Designing a Minibinder for a TetR Regulatory Protein

Our target is a TetR regulatory protein from Streptomycetaceae, possibly just one domain of it. The site is a largely nonpolar helical surface bordered by loops and charged residues, and the binder is a 66-residue protein with two helices.

Target sequence: MLPVRADAQRNAARVLAAARRAVASAGLDVSYHEIAREAGVGVGTVYRRYPERGQLMAAVLGDILAELIDTAHRALDCDDAWEGFSSLFTGLALRTAQNAGLSGSLDQHGGPAVAEQRDQLLDLTRRVVERAQREGRLRRDLSWQVVLQLTGAAAAQGCVLGLEPDPAHRHHRAVTVLLDGLRAGGR

Starting binder: PPVSLREFLRRLRRFYEEMAEEMARYFEENPRISEEERRAIMAYFMDKMDALFEALERQARERERA

Every structure and outcome here is a computer prediction, and none is a laboratory measurement. We compare each variant with the baseline, the best design so far.

Problem. After F8→W in the first helix and R63→A in the second, does the binder hold the target more or less avidly?

Solution. Apparently neither; predicted binding is about the same, and neither mutation is kept. Binder F8 touches target R139 and G181, whereas the larger tryptophan reaches L150, L178, G181 and L182. Alanine at 63 gives up most of the contact with target D141. A gain may be cancelling a loss, or both mutations may be neutral.

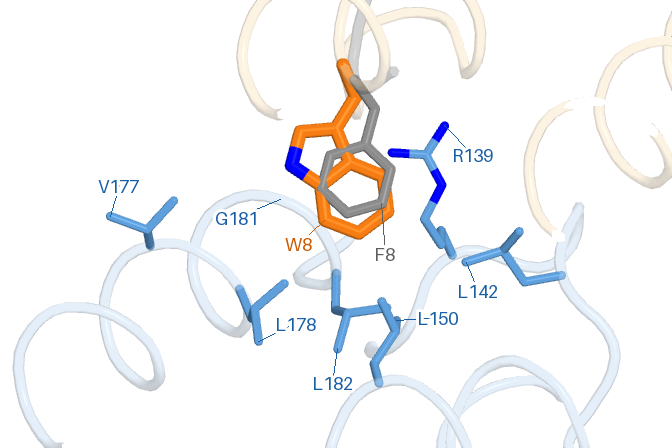
F8→W near target L150, L178 and L182, with the old side chain gray, the new one orange and target residues blue. The close-ups each come from a single predicted structure, whose polar contacts are dashed; only those that persist from model to model count as bonds in the text.

Problem. Does F8→W together with L52→T make this a weaker binder?

Solution. No, it is predicted to be stronger, and both mutations enter the baseline. W8 again lies against the target's leucines, while binder position 52, in the second helix, trades target Q149 and L150 for A153. Burying a broad ring among leucines plausibly helps, but neither mutation is tested alone, so the credit belongs to the pair.

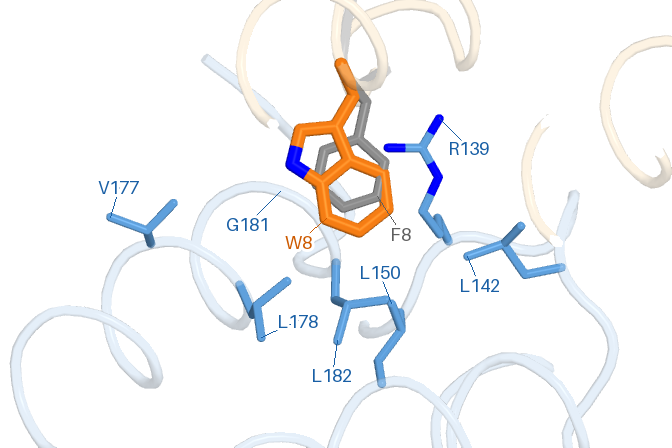
F8→W with target R139, L150, L178, G181 and L182.

Problem. Can you tell me whether the Y26→D variant binds less or more avidly than the baseline?

Solution. More avidly, by prediction, so we keep it. The tyrosine, late in the first helix, rests on target L161 and L163. Aspartate instead forms a salt bridge with target R170, and binder M19 and M23 also settle against that arginine. Pairing its positive charge seems worth more than the lost nonpolar contact.

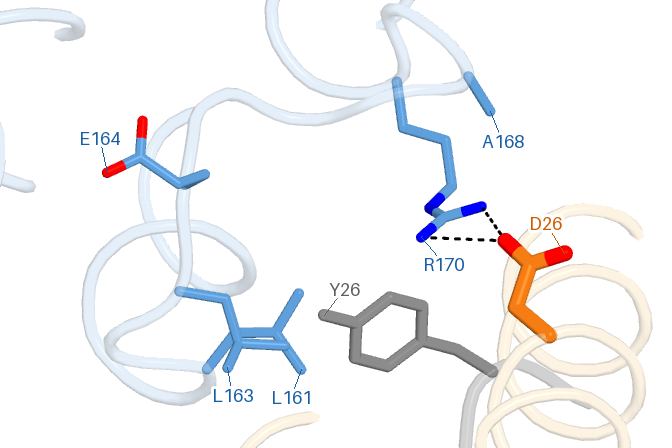
Y26→D with target L161, L163 and R170.

Problem. We need a binder at least as good as the baseline. Does F15→R with D26→P clear that bar?

Solution. No, it is predicted to fall far short. In the baseline, binder F15 covers target A174 and V177, and D26 pairs with target R170. The variant cannot be placed reliably on the target. Arginine brings charge to a nonpolar patch, while proline removes the acid and may disrupt the helix; either could be responsible.

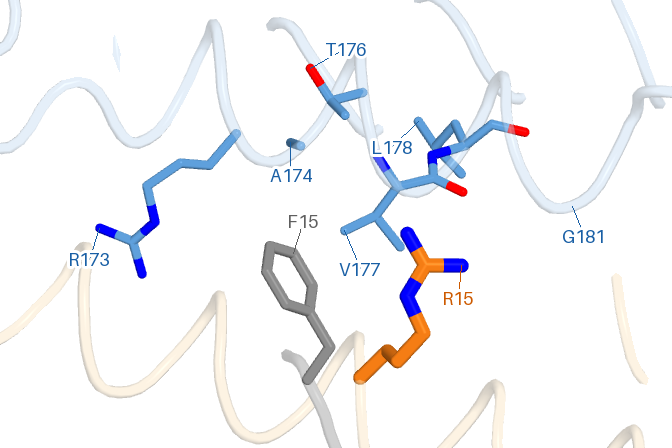
F15→R near target A174 and V177, with the variant laid onto the earlier design's pose.

Problem. With M23→R in the first helix, is the target bound more or less avidly?

Solution. Less avidly, the prediction suggests, and methionine stays. Binder M23 lies against target R170. Arginine adds hydrogen bonding to target Q157 and a salt bridge with E164, but sets its positive charge close to R170. A neutral, nonpolar side chain appears to suit this spot better.

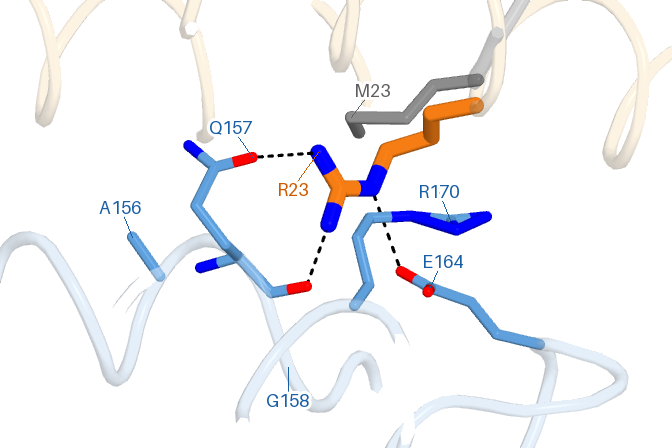
M23→R with target Q157, E164 and R170.

Problem. Does Q59→D, late in the second helix, weaken the binder?

Solution. Yes, computed binding is weaker, so the baseline stands. The glutamine touches target L142 and V146 and hydrogen-bonds to the backbone of S143. Aspartate retains only V146, and binder P2 loses its contacts with target R139 and A184. The shorter side chain may lack the necessary reach.

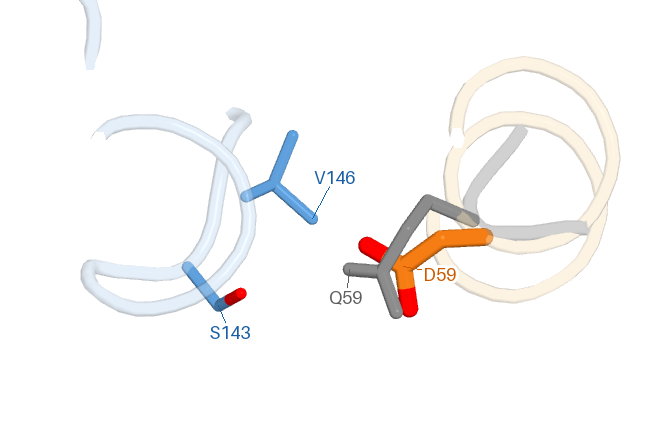
Q59→D near target S143 and V146, with the old binder laid onto the new pose.

Problem. Would you say that Q59→E binds less or more avidly than the baseline?

Solution. About equally, as modelled, and we retain glutamine. Glutamate loses the hydrogen bond to target S143 but, being as long as glutamine, still meets L142 and V146. This suggests that aspartate's difficulty is more its length than its charge.

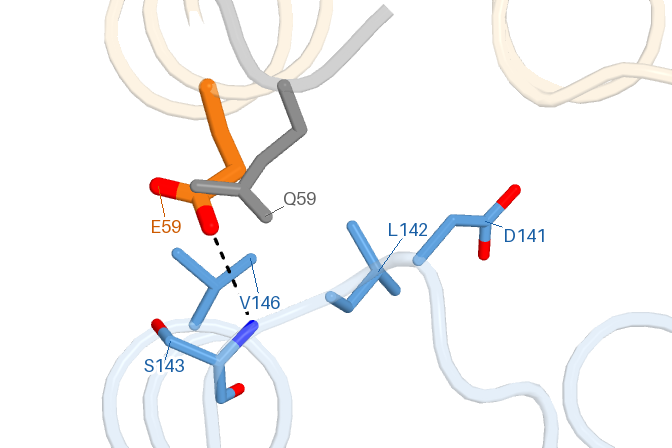
Q59→E with target L142, S143 and V146.

Problem. Does the L56→Q variant at least match the baseline?

Solution. No, its predicted binding falls far below it. Binder L56, in the second helix, sits against target L142, and with glutamine no dependable bound arrangement emerges. A polar amide probably substitutes poorly in a contact between leucines.

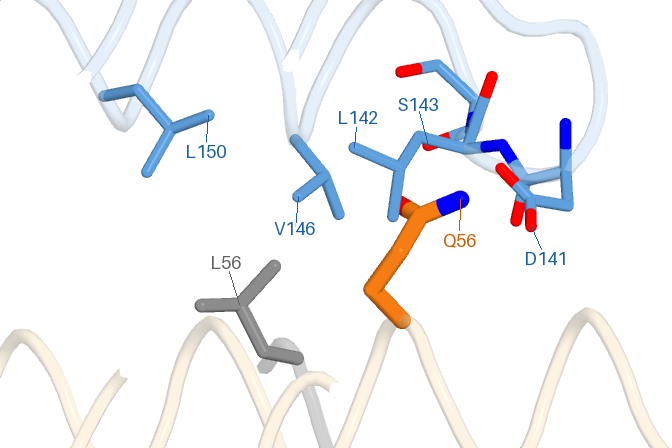
L56→Q near target L142, V146 and L150, with the variant laid onto the earlier design's pose.

Problem. After F27→H in the first helix, does the binder bind more or less avidly?

Solution. Much less avidly, according to the prediction, so F27 stays. Neither side chain makes lasting contact with the target. A backbone hydrogen bond between binder A51 and target Q149 disappears, but the contacts do not readily explain so large a drop. Perhaps phenylalanine supports the binder's own fold.

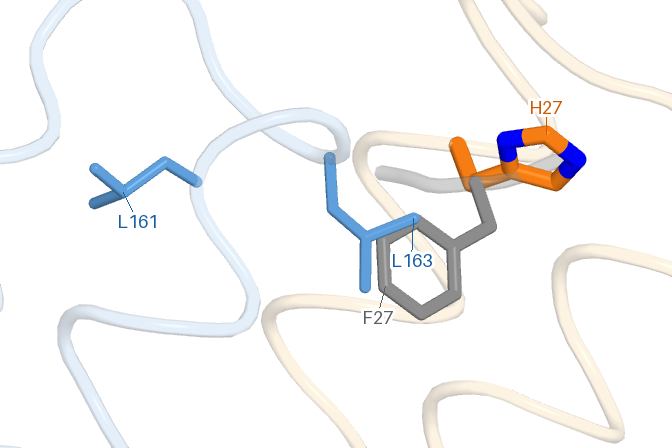
F27→H with target L161 and L163.

Problem. Does Y44→H in the second helix make a weaker binder?

Solution. No, a stronger one is predicted, and it becomes the baseline. Both tyrosine and the smaller histidine only graze target A156, so the contacts leave this gain unexplained.

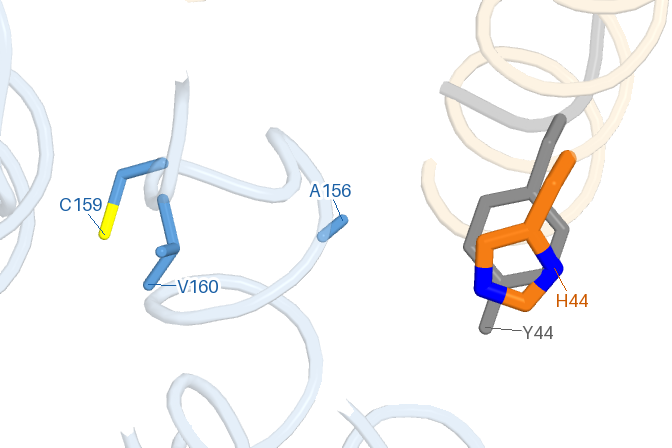
Y44→H with target A156, C159 and V160.

Problem. Can you say whether K48→V, a turn farther along, binds less or more avidly than the baseline?

Solution. More avidly, as computed, and we carry it forward. Lysine touches target G152 and A156, while valine touches only A156. A compact, uncharged side chain probably suits this small nonpolar surface, where lysine has no acidic partner.

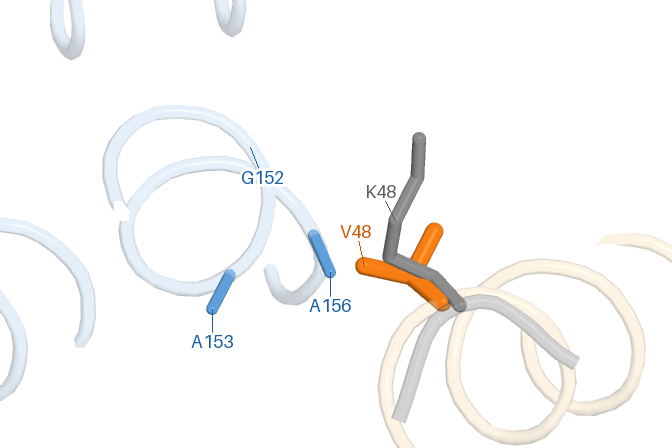
K48→V with target G152, A153 and A156.

Problem. Our bar is the current baseline. Does Q59→Y clear it?

Solution. No, it is predicted to miss by a wide margin. Tyrosine preserves glutamine's contacts with target L142, V146 and the S143 backbone, and adds contact with D141 and a hydrogen bond to the S143 side chain. Those contacts do not account for the loss, though the bulky ring may be hard to accommodate.

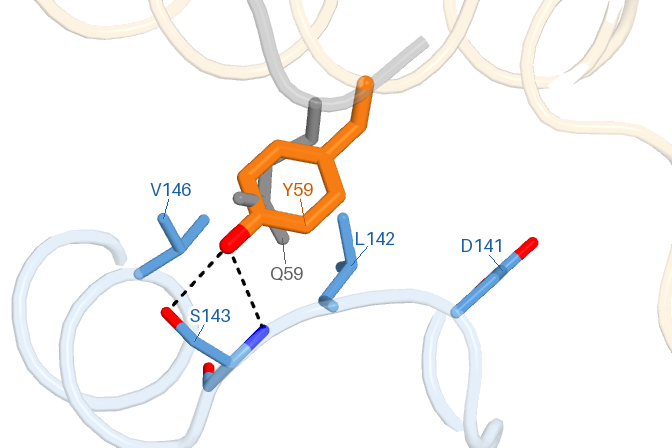
Q59→Y with target D141, L142, S143 and V146.

Problem. After R14→V and M23→R, both in the first helix, is binding more or less avid?

Solution. Far less avid, in the prediction, and both are discarded. Binder position 14 has no persistent target contact before or after. At 23, methionine's packing against target Q157 and R170 gives way to hydrogen bonds with the backbone of A156 and Q157. The earlier result casts suspicion on R23, but this pair cannot separate the effects.

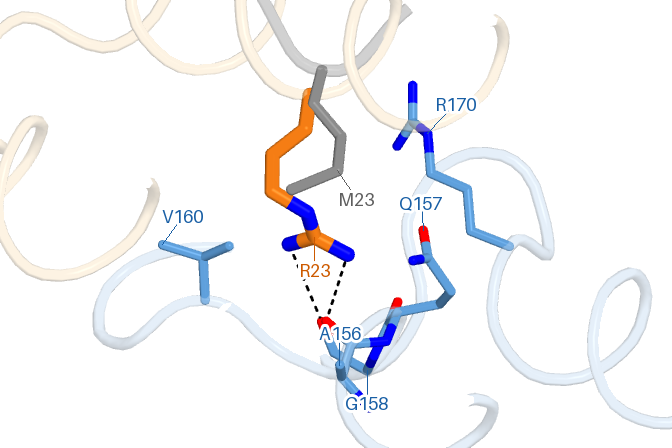
M23→R with target A156, Q157 and R170.

Problem. Does M23→R alone weaken the present baseline?

Solution. Yes, modelled binding is far weaker, and it is set aside. Arginine touches target Q157 and hydrogen-bonds to its backbone, but replaces methionine's packing against R170 with a nearby like charge. So M23→R is enough for a large loss without R14→V.

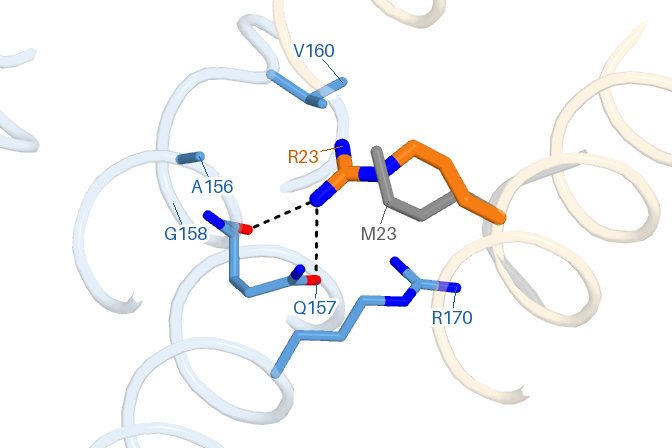
M23→R with target Q157, V160 and R170.

Problem. Do you expect M19→L, in the first helix, to bind less or more avidly than the baseline?

Solution. About equally avidly, by computation, and the baseline is unchanged. Both side chains lean on target R170, which suggests that either medium-sized nonpolar residue can do this job.

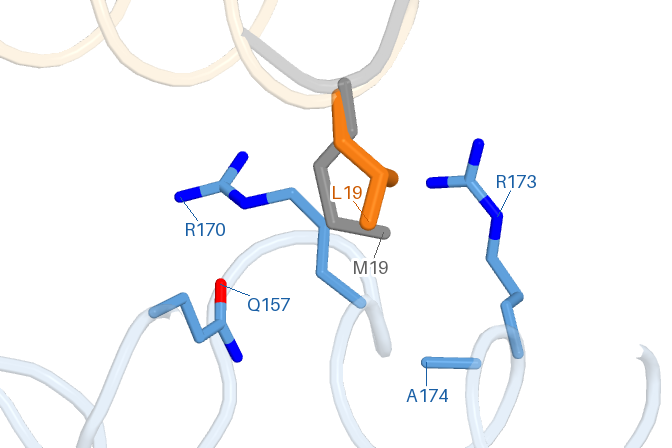
M19→L with target Q157, R170 and R173.

Problem. Is the Y16→F variant at least as good as the baseline?

Solution. Yes, it is predicted to roughly match it, though we keep tyrosine. Removing the hydroxyl from this first-helix residue costs a hydrogen bond to the backbone of target A153, while the ring nestles against A153 and A174. The packing seems an adequate substitute.

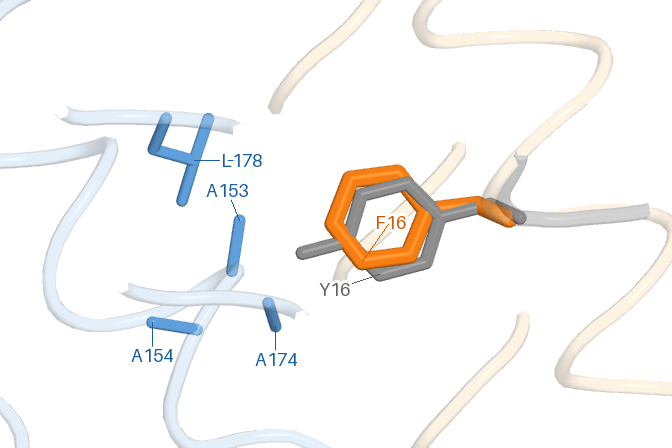
Y16→F with target A153, A154 and A174.

Problem. After E22→M in the first helix, does the binder hold on more or less avidly?

Solution. Far less avidly, the prediction says, so E22 remains. Glutamate forms salt bridges with target R170 and R173. Methionine merely brushes R173, and binder M23 also loses contact with target R170. The negative charge probably anchors this stretch of helix.

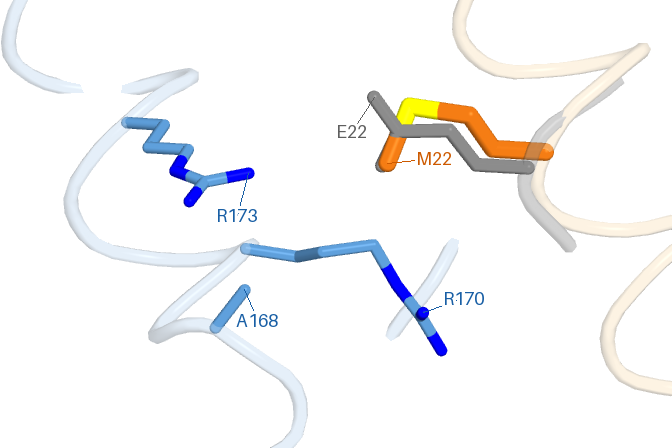
E22→M with target A168, R170 and R173.

Problem. Does combining M23→R with Q59→D make the binder weaker?

Solution. Yes, much weaker as modelled, and neither is kept. Binder R23 gains a salt bridge with target E164 but sits near the like charge of R170, which loses its bridge to binder E22. Binder D59 hydrogen-bonds to target S143 and touches V146, yet no longer reaches L142. Each mutation has been unfavorable alone, and the new polar contacts do not rescue the pair.

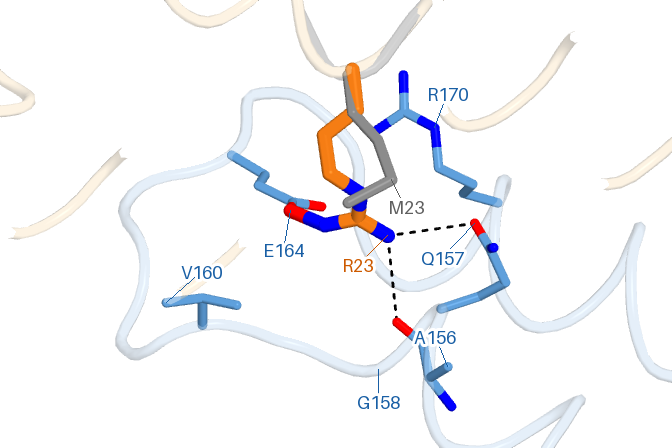
M23→R with target A156, Q157, E164 and R170.

The best design overall carries F8→W, Y26→D, Y44→H, K48→V and L52→T. It is predicted to bind far better than the starting binder, and its interface is modelled with confidence.

Final binder: PPVSLREWLRRLRRFYEEMAEEMARDFEENPRISEEERRAIMAHFMDVMDATFEALERQARERERA

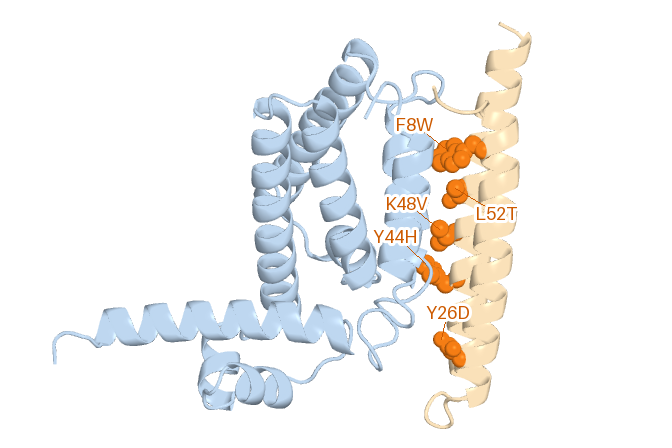
The final complex, with the target pale blue, the binder pale orange and side chains that differ from the start as orange spheres.

What, then, does this target want? The predictions favor acidic residues at binder positions 22 and 26, facing the target's R170 and R173 patch, with neutral, nonpolar side chains beside them: methionine at 23, and methionine or leucine at 19. Aromatic rings cover the nonpolar surface, with binder F15 over target A174 and V177, and tyrosine or phenylalanine at 16 by target A153. Binder W8, among the target's leucines, is favored in combination with T52.

Along the second helix, the predictions favor compact valine at 48 against target A156, leucine at 56 against target L142, and a side chain of glutamine's or glutamate's size at 59. They also prefer binder F27 and H44, although these make little or no target contact. They argue against arginine at 23, removing the charge at 22, histidine at 27, glutamine at 56, aspartate or tyrosine at 59, and the pairing of arginine at 15 with proline at 26. Extra hydrogen bonds seem a poor trade here when the side chain's size or charge does not suit its neighbors.